# Fitting a nanobody to a greasy patch edged with acid

The target, a phosphopantetheine-binding protein from Alphaproteobacteria, poses a mixed chemical problem. Its mostly helical site sets leucine, methionine and phenylalanine side chains among glutamates. Nonpolar surface is favorable to bury, but carboxylates are costly to strip of water unless they receive a polar partner. A binder has to manage both.

Target sequence: MTTEIETKVISAIVELLDMDDASAVTSKTRIEDDLGIDSGLLLELFMMLEEQVPDLEIEPAELRPEQFATVESFAALIQSCTKEKVPA

Starting nanobody: QVQLQESGGGLVQAGGSLRLSCAASGRTDSLKAMGWFRQAPGKEREFVAAISWRLGLSYDADSVKGRFAISRDNAKNTVYLQMNSLKPEDTAVYYCAALTEYRGITSAEEYAYWGQGTQVTVSS

Predicted starting complex, target first:
């Protein structure tokens, strides 16, 4: 569910930035503009989410900046990148 | 448990190019990222670039952005550092390193495994 993934995104951000709590981070929070997460920290955020989201697969060449502009857009990106588990 | 072997270093004229390779062997299933660091005489080890092991996402330090590119070959468990437009200030020993955590990609102290280093010398 998008809400479940969004919760994981917020939790990862809180851990990445060593925040006291998650109260300042909402679905509308801008990842770079509000939180200062640059491309290096963004890579760490992706790796943290790989641990928490099973079968996460990303195509680096297909990423667009608007997909990780806010918490909710990033959560939607992560949700769309979950590998299908239907066997062949 | 993880062994890293660099290759590709050498002497090159300013403006030239080199490609470094780092082959990983052993128990690589725990790796989260691979990185390149460099150390010039009398300076601290400096982050150059990193690539996520499974996702293939990369990050370059500002000092090399646009000139260096990190990549990986999944079939060979190998990462590469393509170094273009080399400058004398790029002269250093370049180290390959492997990260087993998902934090600290630019922090040398967070990397668990290291190669022995390969010398890159850029003459003016």
């Amino acid at each position: 569910m998008t809400t479940e993934i969004e919760t994981k995104v917020i939790s990862a951000i809180v851990e990445l930035l060593d925040m006291d709590d998650a109260s300042a981070v909402t679905s509308k929070t801008r990842i770079e503009d509000d939180l200062g997460i640059d491309s290096g920290l963004l890579l760490e955020l992706f790796m943290m989410l790989e641990e928490q989201v099973p079968d996460l697969e990303i195509e680096p060449a297909e990423l667009r900046p608007e997909q990780f502009a806010t918490v909710e857009s990033f959560a939607a990106l992560i949700q769309s990148c979950t590998k299908e588990k239907v066997p062949a | 448990q993880v062994q890293l072997q660099e290759s590709g270093g050498g002497l090159v004229q300013a403006g030239g190019s080199l490609r470094l390779s780092c082959a990983a062997s052993g128990r690589t299933d725990s790796l989260k990222a691979m990185g390149w660091f460099r150390q010039a005489p009398g300076k601290e080890r400096e982050f150059v670039a990193a690539i996520s092991w499974r996702l293939g996402l990369s990050y370059d330090a500002d000092s090399v952005k646009g000139r260096f590119a990190i990549s990986r070959d999944n079939a060979k468990n190998t990462v590469y550092l393509q170094m273009n437009s080399l400058k004398p200030e790029d002269t250093a020993v370049y180290y390959c390193a492997a990260l087993t955590e998902y934090r600290g990609i630019t922090s040398a102290e967070e990397y668990a495994y290291w190669g022995q280093g390969t010398q890159v010398t850029v003459s003016s």

Residues are numbered sequentially along each chain, with no antibody scheme, and CDR1 to CDR3 are the nanobody's binding loops. Every structure and binding outcome here is computed rather than measured. Each mutant is built on the running best, initially the starting nanobody, and compared with it.

## 1. K32H/L57Y

Carrying K32H/L57Y, the binder is predicted to bind far worse, and the model cannot place it reliably. In the running best, Lys32 in CDR1 forms a salt bridge with target Glu51, and Leu57 in CDR2 rests against target Leu43, Phe46, Ile58 and Pro60. Histidine is shorter than lysine and mostly neutral, while tyrosine is bulkier than leucine, so either mutation could be responsible.

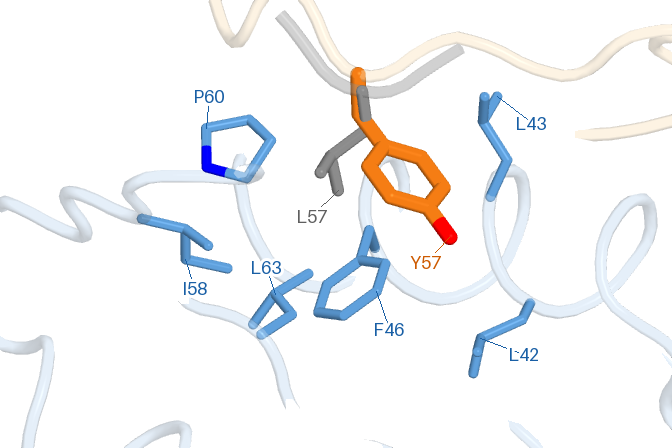
L57Y near target Leu43, Phe46, Ile58 and Pro60, with the old side chain gray, the new one orange and the target blue. In every panel, a dashed line is a polar contact in that particular model; some don't hold up in repeat predictions, and the text doesn't count them.

## 2. S52R/L57I/Y59N/G104A

With S52R/L57I/Y59N/G104A, predicted binding deteriorates sharply, and no dependable arrangement emerges. Besides Leu57, this alters the binder's Ser52, which touches target Met47; Tyr59, which covers target Ser39 and Gly40; and Gly104, whose backbone hydrogen-bonds to target Glu44. A long, charged arginine may not fit where serine does, but the effects cannot be separated.

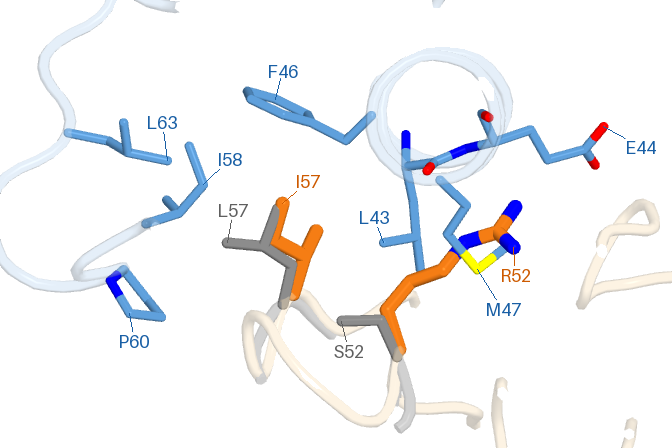
L57I and S52R laid onto the earlier design's pose, near target Leu43, Phe46, Met47 and Ile58.

## 3. L57I/I105T

Bearing L57I/I105T, the binder is expected to bind with about the same strength. Ile57 keeps target Leu43, Phe46 and Ile58 and trades Pro60 for Leu63. In CDR3, Thr105 preserves isoleucine's packing on target Leu43 and Glu44 and its backbone hydrogen bond to Glu44, and adds a further hydrogen bond there. Both replacements seem to be workable fits, but neither is kept.

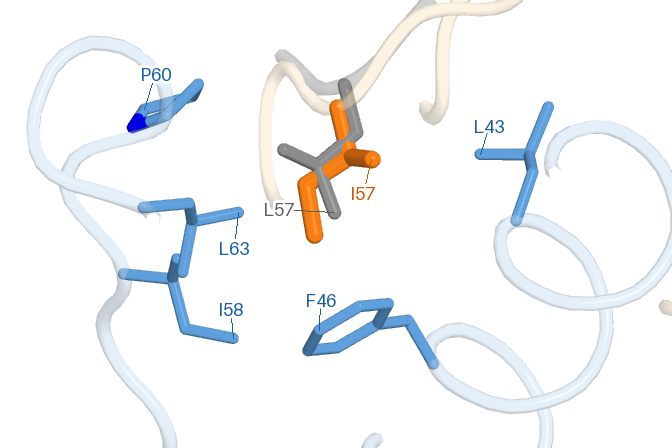
L57I among target Leu43, Phe46, Ile58, Pro60 and Leu63.

## 4. L31I/Y102K/R103K/E110K

With L31I/Y102K/R103K/E110K in place, modelled binding stays about the same. Binder Tyr102 lies on target Met47, Met48 and Glu51; lysine keeps Met48 and forms salt bridges with Glu15 and Glu51. Binder Lys103 retains arginine's salt bridge with target Asp18, shifts its hydrogen bond from the backbone of Leu16 to that of Glu15, and packs against Leu16 and Met48. Binder positions 31 and 110 make no lasting contact. The new charge pairs may merely offset lost packing.

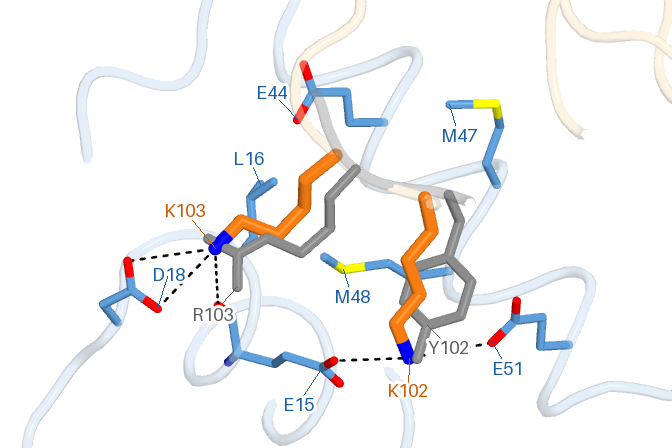
Y102K and R103K beside target Glu15, Leu16, Asp18, Met48 and Glu51.

## 5. L57Q

L57Q greatly weakens predicted affinity, leaving no credible model of the complex. Glutamine is close to leucine in size, but it brings an amide to the nonpolar cluster of target Leu43, Phe46, Ile58 and Pro60. The likely cost is burying a polar group with nothing to hydrogen-bond to.

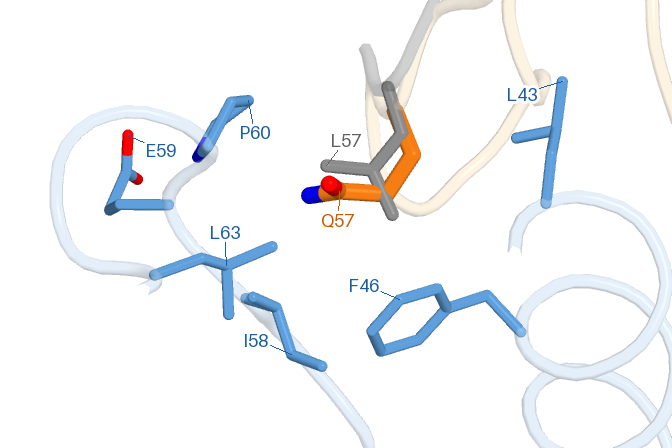
L57Q with target Leu43, Phe46, Ile58 and Pro60.

## 6. G104P

With G104P, binding holds steady in the model. Proline has no backbone NH, and the glycine's hydrogen bond to target Glu44 gives way to a glancing touch. Binder Lys32 also loses its salt bridge with target Glu51, while the binder's Ala33 and Ile105 gain packing on target Met47. Such readjustment may make up for the missing bonds.

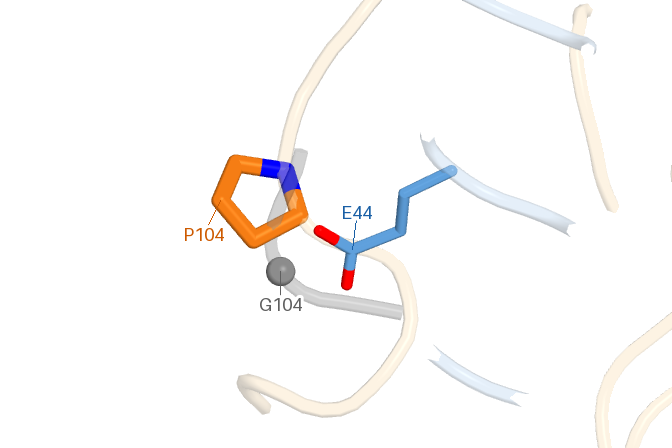
G104P next to target Glu44.

## 7. R54H

Carrying R54H, the binder is essentially unchanged in predicted binding. Arg54 in CDR2 both leans on target Glu50 and pairs with its charge, whereas histidine only leans on it. The salt bridge apparently adds little, as is common for charge pairs that compete with water.

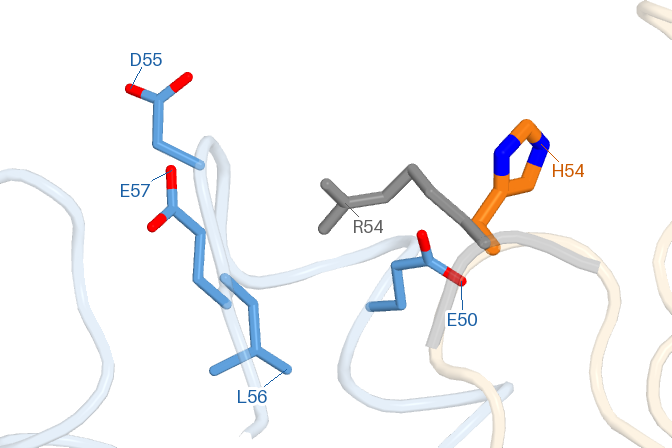
R54H near target Glu50, Asp55, Leu56 and Glu57.

## 8. Y102T/R103Y/G104T/I105N

For Y102T/R103Y/G104T/I105N, computed binding deteriorates severely, and the binder finds no convincing position. The original CDR3 stretch covers target Leu43, Met47 and Met48, pairs with Asp18 and presents its backbone to Glu44. Rewriting it removes a positive charge and much nonpolar surface and may reshape the loop, so no single mutation can be blamed.

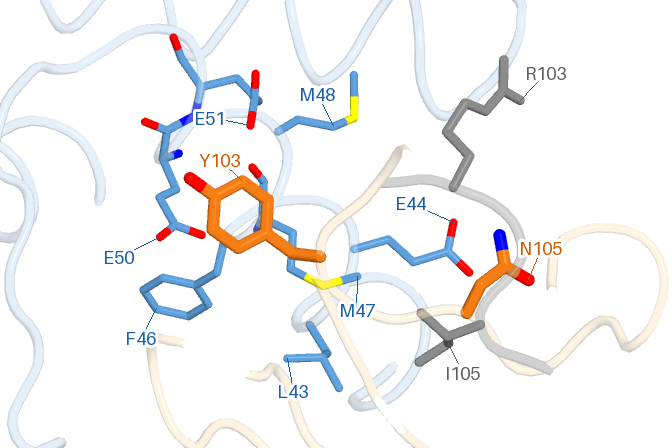
R103Y and I105N laid onto the earlier design's pose, near target Leu43, Glu44, Met47 and Met48.

## 9. L57Y

Bearing L57Y alone, the binder is predicted to bind far less strongly, with no trustworthy placement. This mutation is therefore enough to account for mutant 1, leaving the effect of K32H unknown. Leucine and isoleucine both fit against target Leu43, Phe46 and Ile58, while glutamine and tyrosine do not, suggesting a pocket that needs a compact, wholly nonpolar side chain.

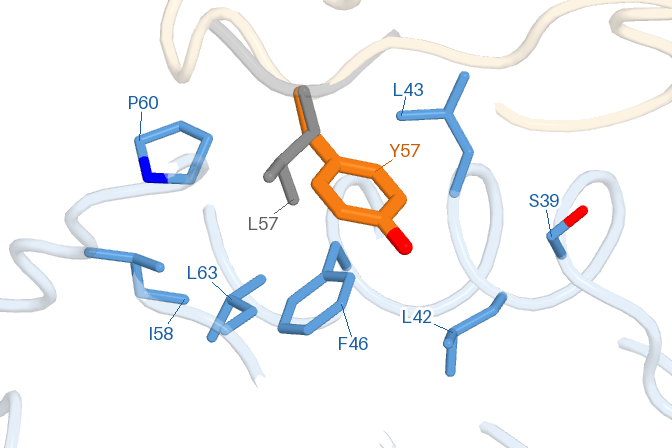
L57Y with target Leu42, Leu43, Phe46, Ile58, Pro60 and Leu63.

## 10. A108P

With A108P in place, the binder is expected to bind about equally well. Neither alanine nor proline at this CDR3 position makes steady contact with the target, and any stiffening of the loop brings no evident benefit.

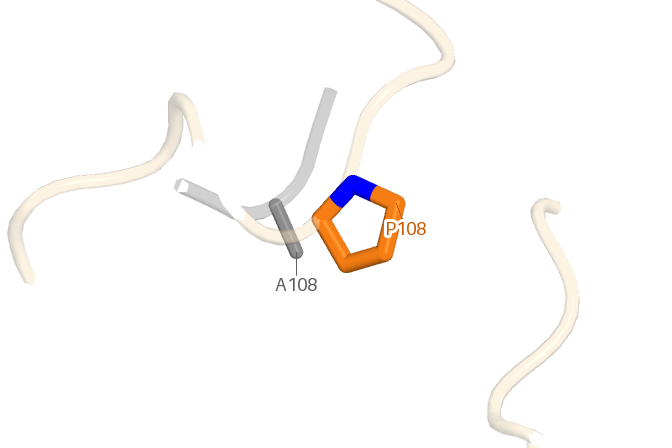
A108P, with no target residue close enough to be drawn.

## 11. R54Y

R54Y leaves predicted affinity much as it is. The binder's tyrosine only grazes target Glu50, giving up arginine's salt bridge and most of its packing. Together with R54H, this suggests that position 54 contributes little.

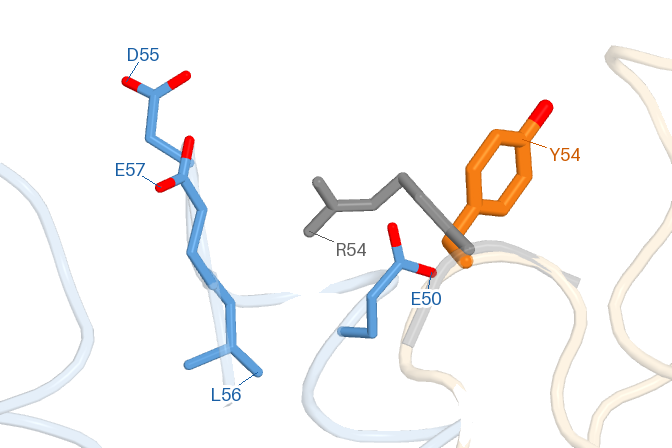
R54Y near target Glu50, Asp55, Leu56 and Glu57.

## 12. S52G/L55H/G56D/Y59P

With S52G/L55H/G56D/Y59P, binding drops steeply in the model, which settles on no reliable complex. In the running best, Leu55 lies against target Phe46, Glu50 and Ile58, flanked by Ser52 on target Met47 and Tyr59 on target Ser39 and Gly40. The mutant makes position 55 more polar, puts an acid at position 56, where glycine brushes target Pro60, and adds a proline that could distort the backbone. Any of these might contribute.

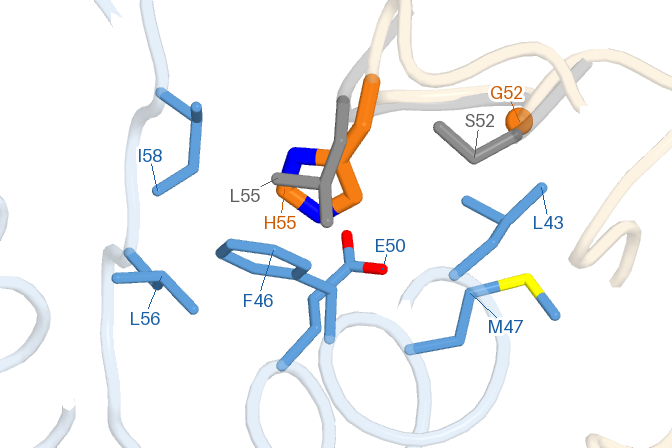
L55H and S52G laid onto the earlier design's pose, near target Phe46, Met47, Glu50 and Ile58.

## 13. M34V/Y59L

Carrying M34V/Y59L, the binder is improved in predicted binding and becomes the running best. Binder Leu59 covers target Ser39 and Gly40 just as tyrosine does, and position 34 has no steady target contact before or after. Binder Arg103 even loses its hydrogen bond to the backbone of target Leu16. The contacts do not explain the gain, and neither mutation can be credited alone.

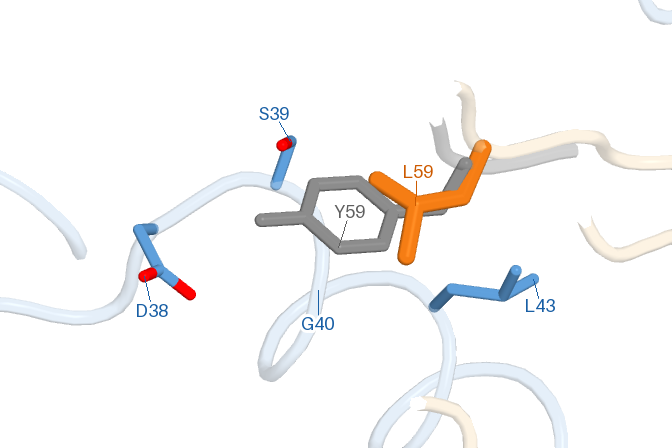
Y59L beside target Asp38, Ser39, Gly40 and Leu43.

## 14. L55T

For L55T, predicted binding deteriorates. Binder Leu55 packs against target Phe46, Glu50, Leu56 and Ile58, but the shorter threonine no longer reaches Phe46 or Leu56. Binder Thr55 and Ser52 gain hydrogen bonds to target Glu50, while Arg54 loses its salt bridge there. Since that bridge seems dispensable in mutants 7 and 11, lost nonpolar packing is the likelier cause.

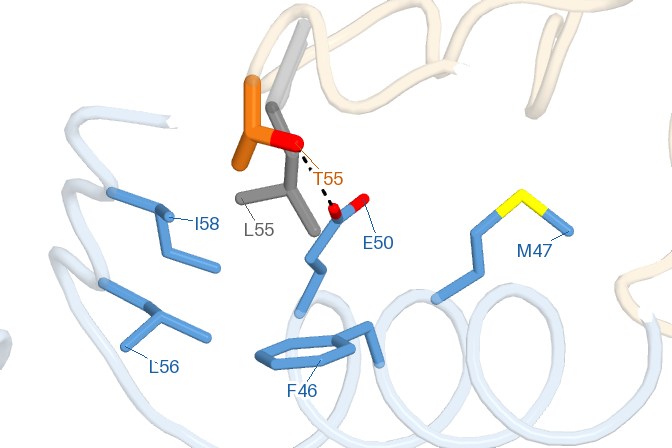
L55T among target Phe46, Glu50, Leu56 and Ile58.

## 15. Y102P

Bearing Y102P, the binder is predicted to bind more strongly, and this becomes the running best. Before the mutation, binder Tyr102 hydrogen-bonds to target Glu15 and packs on Met47 and Met48. Proline gives up that bond, keeps both methionines and also touches Glu51. Next door, binder Arg103 regains its hydrogen bond to the backbone of target Leu16, packs against that residue and forms a salt bridge with Glu44. Proline's rigid ring may hold CDR3 in a shape that suits both positions.

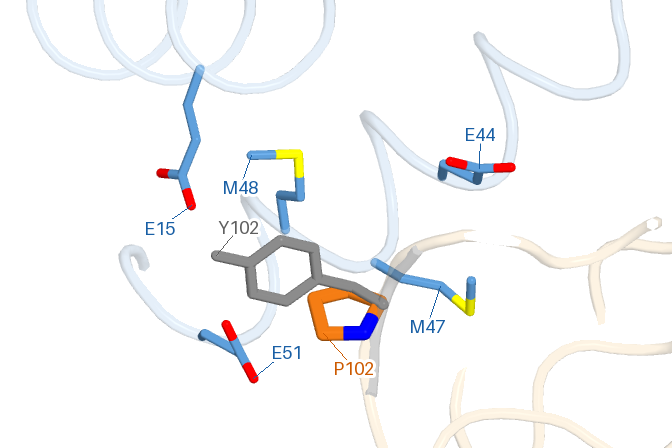
Y102P with target Glu15, Glu44, Met47, Met48 and Glu51.

## 16. P102R

With P102R in place, the binder is expected to bind worse. Arginine forms salt bridges with target Glu15 and Glu51 and still touches Met48, but leaves Met47. Binder Arg103 loses its salt bridge with target Glu44, and Lys32 its packing on target Glu51. As with lysine in mutant 4, charge pairing here brings no net gain; proline's fit and rigidity seem to be worth more.

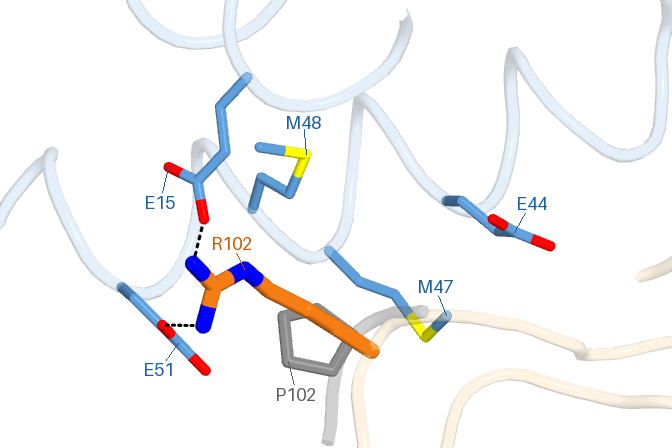
P102R with target Glu15, Glu44, Met47, Met48 and Glu51.

## 17. S58R/T100I/E101G/G104Y

S58R/T100I/E101G/G104Y improves predicted affinity and becomes the running best. E101G removes a binder carboxylate close to target Glu51, plausibly relieving repulsion. Binder Tyr104 keeps the backbone hydrogen bond to target Glu44, Arg58 only skims target Leu43, as serine does, and position 100 stays clear of the target.

Binder Lys32 moves its salt bridge from target Glu51 to Glu50, packs on Met47 and hydrogen-bonds to its backbone. Binder Arg103 loses its bonds to target Leu16 and Asp18. The credit belongs to the mutations as a set.

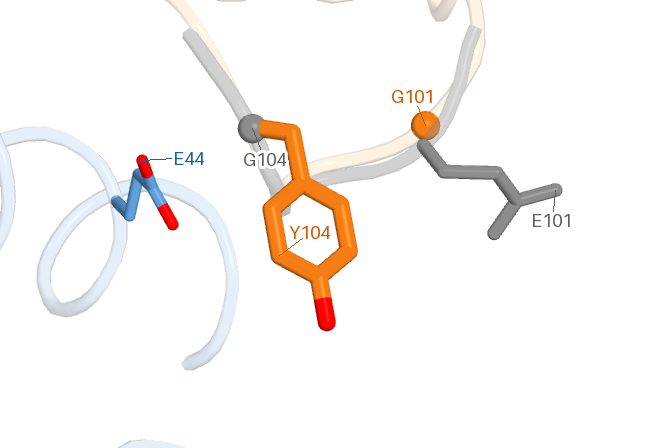
G104Y and E101G, with target Glu44.

## 18. P102S/S107G

With P102S/S107G, binding drops in the model. Binder Ser102 still touches target Met47 and Met48 and adds hydrogen bonds to the Met47 backbone and to Glu51, though it loses proline's packing on Glu51. Binder Lys32 and Arg103 recover their bonds to target Glu51 and Leu16, respectively, and position 107 makes no steady contact. The added bonds would not suggest a loss, but both mutations make the backbone more flexible, which may raise the cost of ordering CDR3.

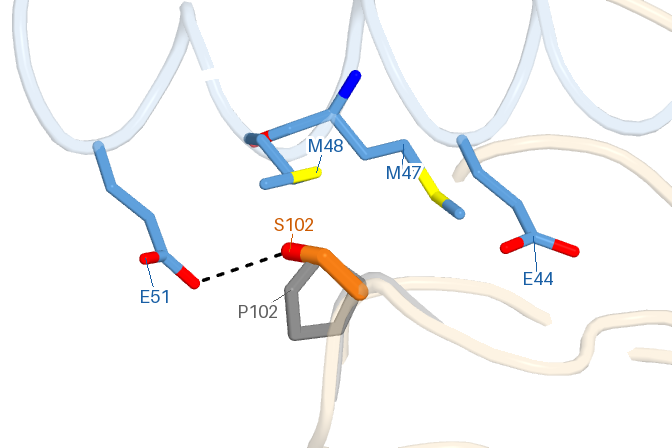
P102S with target Glu44, Met47, Met48 and Glu51.

## 19. L57P/R58P/R103K/Y104K

Carrying L57P/R58P/R103K/Y104K, the binder is severely impaired in predicted binding and cannot be placed with confidence. Consecutive prolines may distort CDR2 while removing Leu57 from target Leu43, Phe46 and Pro60. The lysines may also disturb the hold of binder positions 103 and 104 on target Glu44. Position 57's sensitivity makes it a suspect, though it is not isolated here.

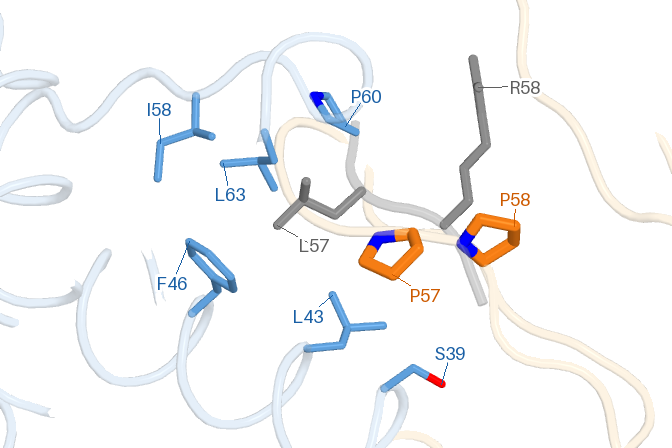
L57P and R58P near target Leu43, Phe46, Ile58 and Pro60.

## What this target asks of a binder

The best design overall is mutant 17, which carries M34V/S58R/Y59L/T100I/E101G/Y102P/G104Y. It is predicted to bind far better than the starting nanobody, with a confidently modelled interface.

Final sequence: QVQLQESGGGLVQAGGSLRLSCAASGRTDSLKAVGWFRQAPGKEREFVAAISWRLGLRLDADSVKGRFAISRDNAKNTVYLQMNSLKPEDTAVYYCAALIGPRYITSAEEYAYWGQGTQVTVSS

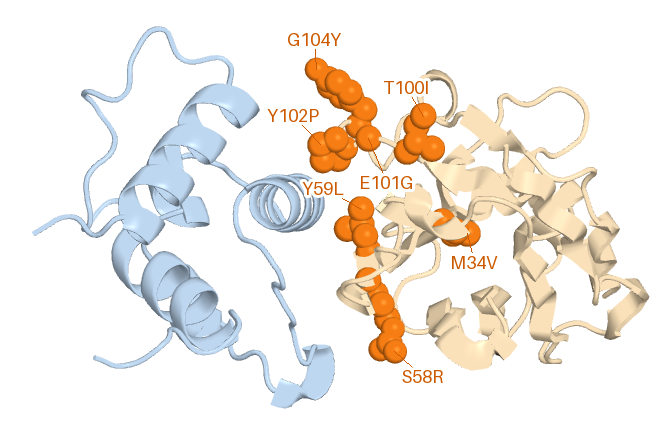
The final complex, with the target pale blue, the binder pale orange and side chains that differ from the start as orange spheres.

The predictions favor a nonpolar center in CDR2. Binder position 57 needs a compact aliphatic side chain, leucine or isoleucine, against target Leu43 and Phe46, and position 55 does better with leucine than threonine against target Phe46 and Ile58. The best design also keeps a small Ser52 by target Met47 and has Leu59 over target Ser39 and Gly40.

In CDR3, they favor proline at position 102, over target Met47 and Met48. The binder's Arg103 and the backbone at positions 104 and 105 engage target Glu44, with Ile105 covering target Leu43, although positions 103 to 105 tolerate some variation. In CDR1, Lys32 pairs with target Glu50, while position 54 can give up its charge with little effect.

The predictions argue against polar or bulky side chains at binder position 57, and possibly against an acid near target Glu51 or a looser CDR3. They also discourage trading close nonpolar packing for extra salt bridges or hydrogen bonds, however inviting the target's glutamates look.